The surface this nanobody covers lies on a DUF1311 domain-containing protein from Gammaproteobacteria. It is built from helices and adjoining loops, where methionines and tyrosines offer nonpolar patches among glutamines and charged side chains.

Target sequence: MKKLLGLATLLLSFASHAAFVHPLDFDGSEAQKTEVIDYIKDRVYQDYCDSGLDMCQPTTLRMMEKQNLSAFKALTTAKNRAVLDNVIATYCDSALDMCTYANLDMMYRQNVKASNETLSW

Starting nanobody: ELQLVESGGGLVQAGGSLTVSCAASGRTLSEFWMGWSRQAPGKERELVAVIDPEDNIVYADTVKGRFTISRDNAKNTLYLQMNSLKPEDTAMYYCAARDLRDRYDKYWGQGTQVTVSG

Predicted structure:
Amino acid sequence: MKKLLGLATLLLSFASHAAFVHPLDFDGSEAQKTEVIDYIKDRVYQDYCDSGLDMCQPTTLRMMEKQNLSAFKALTTAKNRAVLDNVIATYCDSALDMCTYANLDMMYRQNVKASNETLSW
Amino acid sequence: ELQLVESGGGLVQAGGSLTVSCAASGRTLSEFWMGWSRQAPGKERELVAVIDPEDNIVYADTVKGRFTISRDNAKNTLYLQMNSLKPEDTAMYYCAARDLRDRYDKYWGQGTQVTVSG
């Protein structure tokens, strides 16, 4: 019992990473702004510092953080929730580890374009 | 698979301009998140510009206003126009691509040397 509580506490410490905020459920509160910023910082660090690419420079981190925040803000105005939810499920609920707002915004835009196309000869 | 070949590097005086190119083959570069990185002697590689398939562009603060990334889909070629060059821009410049459907598919060219004197 007490050893399981200690293990649960350790697991909760690992689970203290910022949670993904769905852009269309963003309420604009300071708490959610902080969660979005912390999620972005965590993902950018993971991509450029923990990837083995030796690209963990402050200039690179700031550049990619700004891109991801811009993408988040763009996604808060998305018109097609069904497309966005499918993109999120594809890139965030899989082993692809591609759940960044920059990736989601790009894929959202591509899939919206495709949803307006029809096959022809 | 995607292959990337950089060209156009060389020696240029401070304040000058130079354009480097990245020719892609095997796949169309419009499918990828493309970028330029650079590595100076004794330093870690840093990303300086990226362009995604939707033409969203981001620059490092150290090059913003001086460098321009662009893409020519007809030629399957990525460009970096570098203006107002400084000695600290001296580096090996690498073209990079990332397939957003597969986090592990990352592609690099062999690099082209840019040397800014003076």

Residues are numbered sequentially along each chain, not by an antibody scheme, and CDR1, CDR2 and CDR3 are the binder's variable loops. Every structure and binding effect here is computed rather than measured, and may be mistaken.

## Step 1: R101Y

What happens when R101Y trades a charge in CDR3 for an aromatic ring? The variant is expected to be a much stronger binder than the start, and it becomes the current lead. The arginine only brushes the target's Tyr91, Met107 and Gln110, whereas the tyrosine settles against Tyr91 and Met107. Next door, the backbone of binder Leu100 gains a hydrogen bond to target Tyr91. Although some neighbouring contacts are lost, a ring probably suits this nonpolar patch better than a flexible, charged chain.

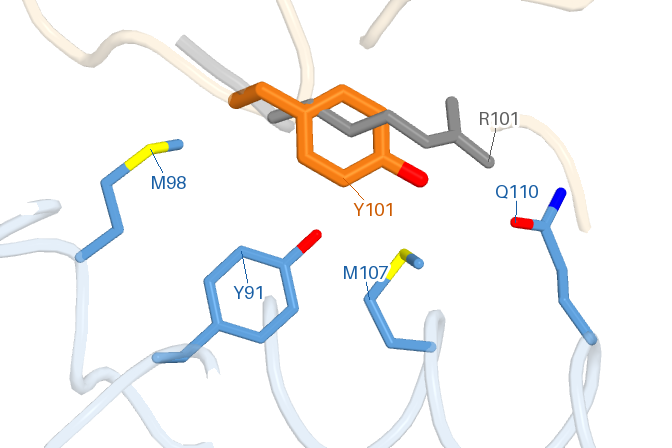
R101Y beside target Tyr91, Met107 and Gln110, with the old side chain gray, the new one orange and target residues blue. These views use one predicted model apiece and draw its polar contacts as dashes; the text follows the consensus of the predictions, so the two can differ.

## Step 2: W33Y and V58T

How does the design fare with W33Y in CDR1 and V58T in CDR2? We expect a stronger binder, and both changes carry forward. Tyr33 keeps the tryptophan's hydrogen bond to target Asn103, but rests on Met106 instead of Gln67 and Ala102. Thr58, shaped like valine, stays against target Met63 and Gln67. Elsewhere, binder Glu54 gains a hydrogen bond to target Gln110, and binder Tyr104 meets target Ser51 and Leu53. Neither change can be credited alone.

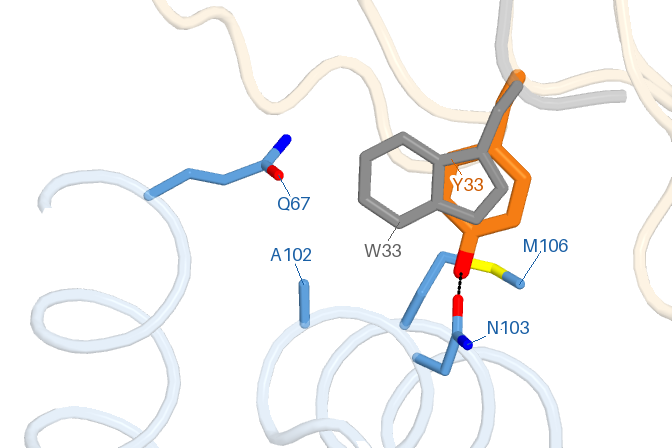
W33Y among target Gln67, Ala102, Asn103 and Met106.

## Step 3: E54Y

What does a ring do in CDR2, with E54Y? This variant is expected to be a far weaker binder, so the current lead stays. Glu54 lies along target Met106 and Arg109, hydrogen-bonds to Gln110 and forms a salt bridge with Lys113. The variant cannot be placed reliably on the target, but losing that charge pair is a plausible cause.

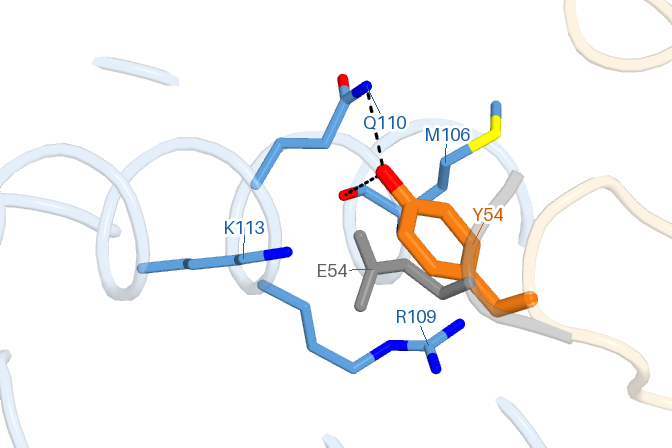
E54Y with target Met106, Arg109, Gln110 and Lys113.

## Step 4: R103A and Y104Q

What if CDR3 takes R103A and Y104Q together? A much weaker binder is expected, and the pair is dropped. In the current lead, Arg103 forms salt bridges with target Asp47 and Asp97, while Tyr104 leans on target Ser51 and Leu53. No dependable arrangement emerges for the variant, so the missing charge, the missing ring or both could be responsible.

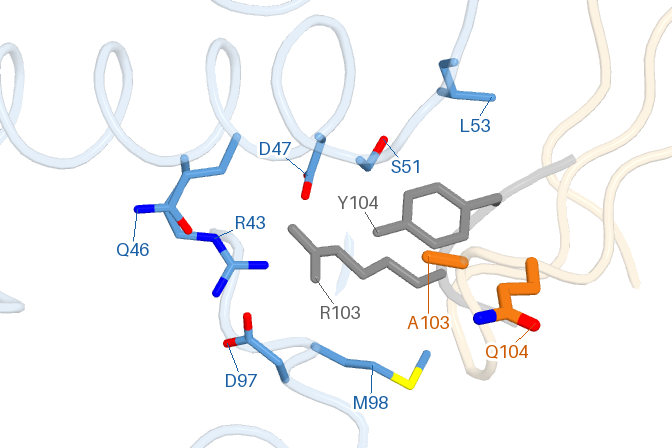
R103A and Y104Q near target Asp47, Ser51, Leu53 and Asp97.

## Step 5: V50L and E54I

How does a more hydrophobic CDR2, with V50L and E54I, compare? It is expected to make a far weaker binder and is not kept. Binder Val50 sits on target Met63, where leucine might crowd, and isoleucine cannot replace the salt bridge from binder Glu54 to target Lys113. The new contacts are uncertain, though the result echoes the earlier loss of this glutamate.

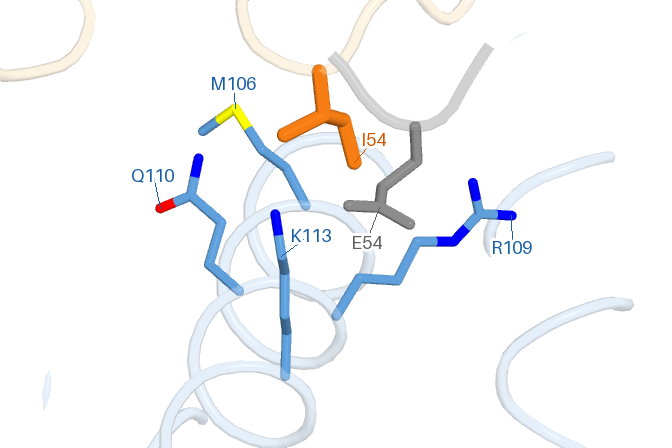
E54I beside target Met106, Arg109, Gln110 and Lys113.

## Step 6: T58L and Y104I

And what of T58L in CDR2 with Y104I in CDR3? The expectation is a much weaker binder, leaving the current lead in place. Leucine adds bulk where Thr58 meets target Met63 and Gln67, and isoleucine removes the flat ring beside target Ser51 and Leu53. Either could spoil the fit, and there is no trustworthy model of the complex to consult.

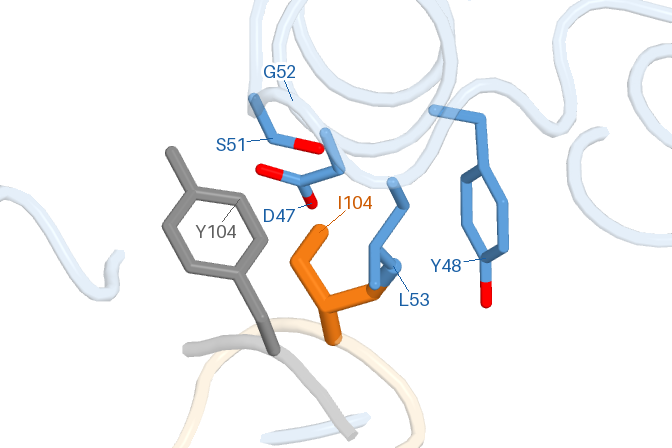
Y104I near target Asp47, Tyr48, Ser51 and Leu53.

## Step 7: R98A

What follows when R98A shortens a CDR3 side chain? The design is expected to be a far weaker binder, so the arginine stays. Arg98 hydrogen-bonds to target Asn103, while alanine makes no lasting contact. Binder Tyr104 also leaves target Ser51 and Leu53, which suggests that the arginine helps hold the rest of the loop in position.

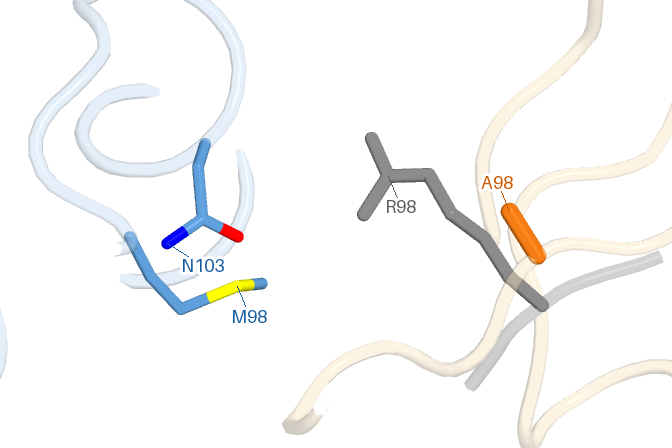
R98A with target Met98 and Asn103.

## Step 8: T58K

How is a positive charge received in CDR2, through T58K? We expect a much weaker binder, and threonine is retained. Compact Thr58 fits against target Met63 and Gln67, and the lysine variant finds no convincing placement. Since valine makes the same contacts and the leucine-containing variant also fares poorly, this spot may prefer a small, branched side chain.

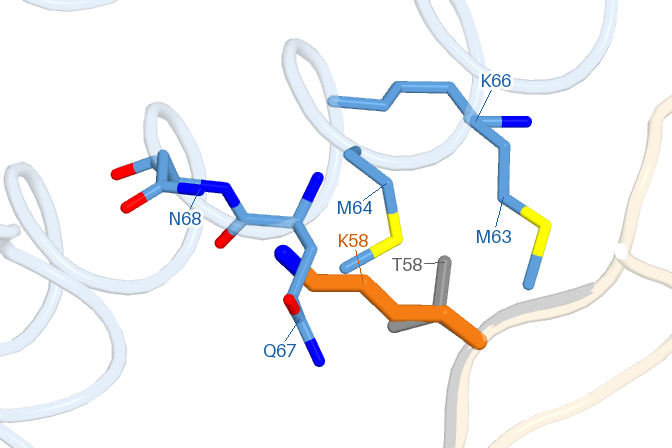
T58K, overlaid on the earlier design's pose, near target Met63, Lys66 and Gln67.

## Step 9: R103K and D105F

Where do R103K and D105F, both in CDR3, take the design? The result is expected to be a stronger binder and becomes the current lead. Arg103 pairs with target Asp47 and Asp97 but lies near the like-charged Arg43. Lys103 keeps the Asp97 bridge, rests on target Met98 and avoids that close approach. Binder Asp105 has no steady contact, and its replacement only grazes target Tyr48 and Leu53. Meanwhile, binder Tyr33 leaves target Asn103 and Met106, and both it and binder Thr58 now hydrogen-bond to target Gln67. This step alone cannot say which change matters.

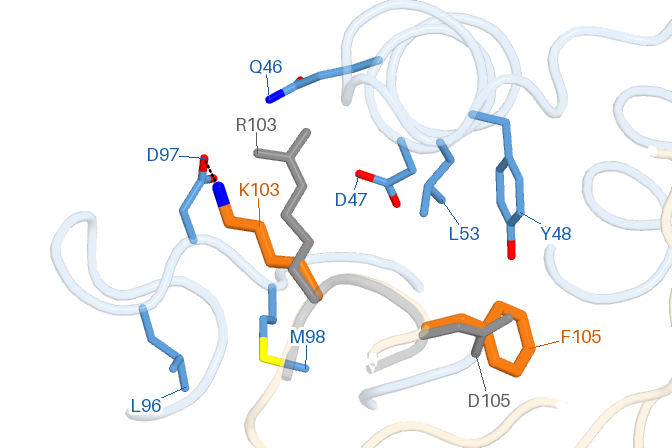
R103K and D105F among target Asp47, Tyr48, Leu53, Asp97 and Met98.

## Step 10: K103R

What if K103R restores the arginine while binder Phe105 remains? It is expected to be about as strong a binder, and the current lead keeps lysine. Arginine gives up target Met98, bridges to Asp47 as well as Asp97, and again approaches Arg43, effects that may cancel. The previous gain therefore seems to come from D105F, although that ring's slight contacts do not explain why.

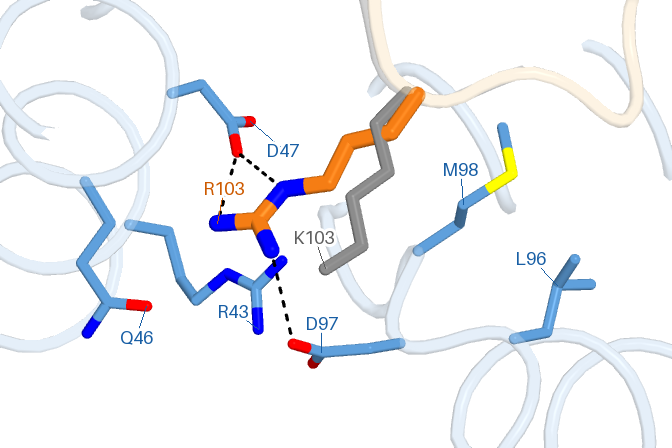
K103R with target Arg43, Asp47, Asp97 and Met98.

## Step 11: V50Y and D52Y

What do tyrosines bring to CDR2, through V50Y and D52Y? A far weaker binder is expected, and neither is kept. Position 50 moves from target Met63 to Met64 and Gln67. Tyr52 still touches target Met106 and hydrogen-bonds to Gln67, but the aspartate's salt bridge with Arg109 is gone. Binder Tyr33 and Leu100 also lose their bonds to target Gln67 and Tyr91, respectively. The rings apparently displace more useful contacts than they add.

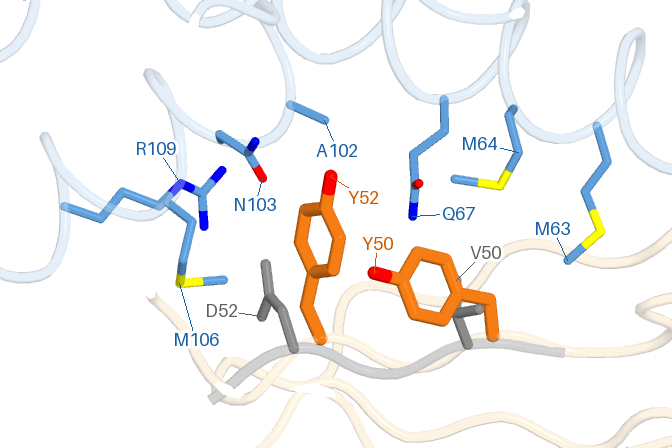
V50Y and D52Y among target Met63, Met64, Gln67, Met106 and Arg109.

## Step 12: Y33F

What happens when Y33F removes just a hydroxyl from CDR1? The variant is expected to be a weaker binder, so tyrosine stays. Phenylalanine cannot hydrogen-bond to target Gln67 and lies against Met106 instead, and binder Thr58 loses its own bond to that glutamine. The hydroxyl seems to support a small polar network.

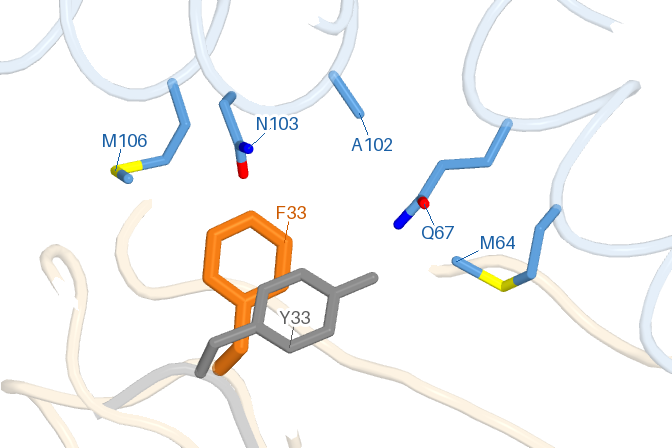
Y33F near target Gln67, Asn103 and Met106.

## Step 13: N56S

Does N56S, a smaller polar residue in CDR2, shift the balance? We expect neither a stronger nor a weaker binder, and the current lead stands. Asn56 only skims target Asp105 and Arg109, and serine likewise skims Arg109, so little seems to depend on this position. The hydrogen bond from binder Thr58 to target Gln67 disappears without evident cost.

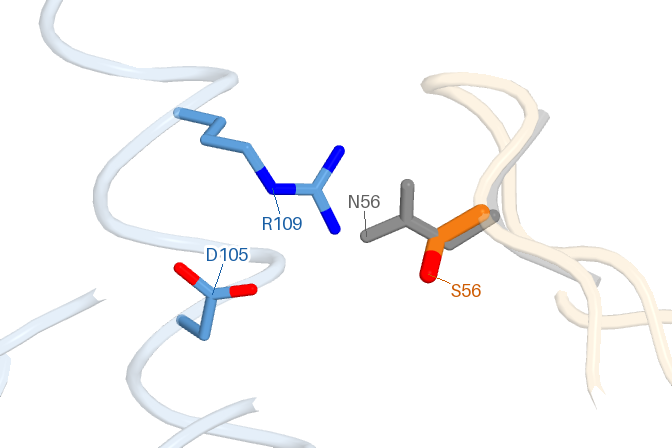
N56S beside target Asp105 and Arg109.

## Step 14: K103Y

How does a ring compare with a charge when CDR3 takes K103Y? The design is expected to be a much weaker binder and is set aside. Lysine contacts target Met98 and forms a salt bridge with Asp97, whereas tyrosine hardly reaches Asp47, Leu96 and Asp97. Binder Leu100 also loses its backbone bond to target Tyr91. Since arginine serves about as well as lysine, positive charge is probably what counts.

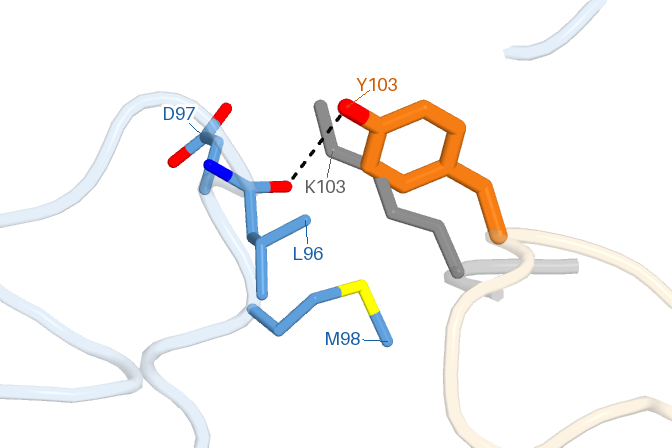
K103Y with target Leu96, Asp97 and Met98.

## Step 15: Y33L and D102P

What comes of pairing Y33L in CDR1 with D102P in CDR3? A far weaker binder is expected, and the current lead holds. Leu33 loses the hydrogen bond to target Gln67 and scarcely meets the surface, while Pro102 gives up the aspartate's faint touch on target Met98. Binder Arg98 switches from target Asn103 to Tyr48, hinting that proline reshapes the loop, but either change could carry the cost.

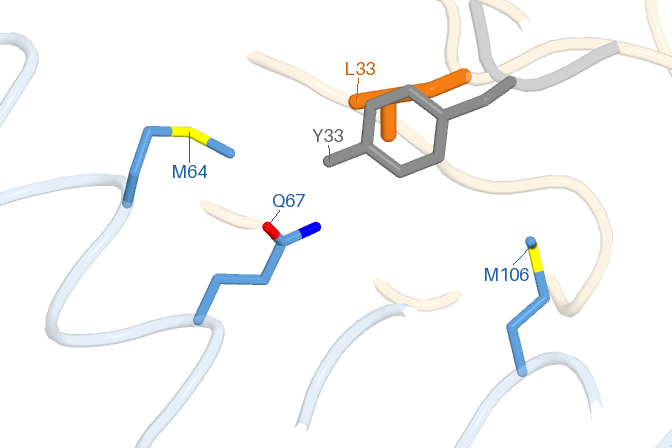
Y33L near target Met64, Gln67 and Met106.

## Step 16: Y33L and K103N

And if Y33L comes with K103N in CDR3 instead? This is expected to be a much weaker binder too, and it is not adopted. Leu33 merely brushes target Gln67. The new asparagine touches target Asp47 and hydrogen-bonds to the backbone of Asp97, but cannot form lysine's salt bridge. Both losses plausibly contribute.

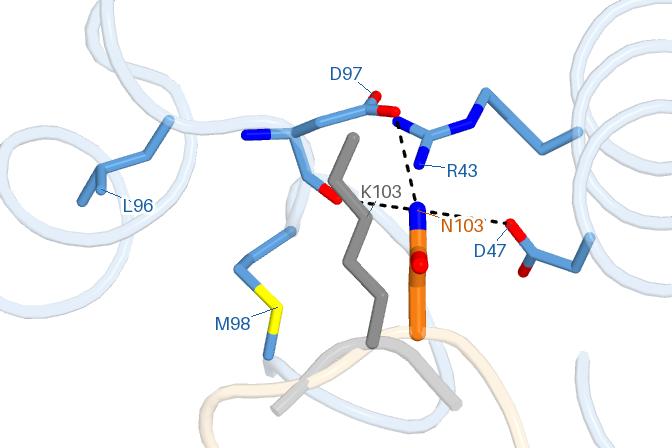
K103N among target Arg43, Asp47, Asp97 and Met98.

## What the target wants

The best design overall is the one from step 9. It carries W33Y, V58T, R101Y, R103K and D105F, and is expected to be a much stronger binder than the start.

Its sequence: ELQLVESGGGLVQAGGSLTVSCAASGRTLSEFYMGWSRQAPGKERELVAVIDPEDNITYADTVKGRFTISRDNAKNTLYLQMNSLKPEDTAMYYCAARDLYDKYFKYWGQGTQVTVSG

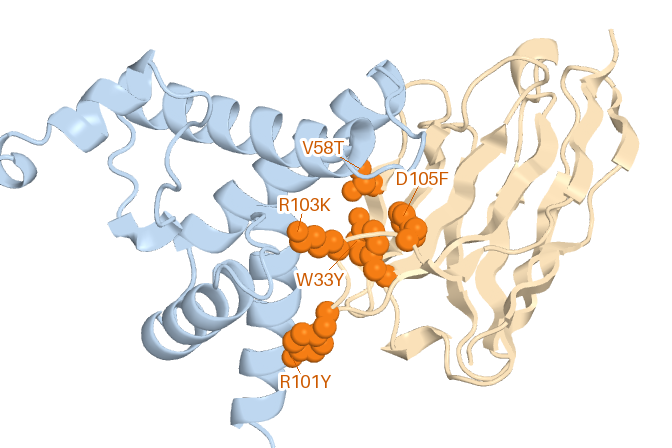
The whole final complex, with the target pale blue, the binder pale orange and side chains that differ from the start as orange spheres.

The predictions favor matched charges: binder Glu54 opposite target Lys113, lysine or arginine at 103 opposite target Asp97, and possibly binder Asp52 opposite target Arg109. They also favor tyrosine at 101 against target Tyr91, a hydrogen-bonding ring at 33 near target Gln67, and arginine at 98 reaching target Asn103. Phenylalanine appears preferable to aspartate at binder position 105, while the case for binder Tyr104 rests only on paired changes.

The binder's framework supplies contacts that no step tests. Its Leu47 and Trp108 cover the nonpolar patch around target Met55, its Glu44 and Glu46 meet target Gln57, and its Asp61 pairs with target Lys66.

On the binder, the predictions argue against removing the charge at 54 or 103, trimming Arg98 or stripping the hydroxyl from Tyr33. Beside target Met63 they favor compact side chains, at binder position 58 and, less certainly, at 50.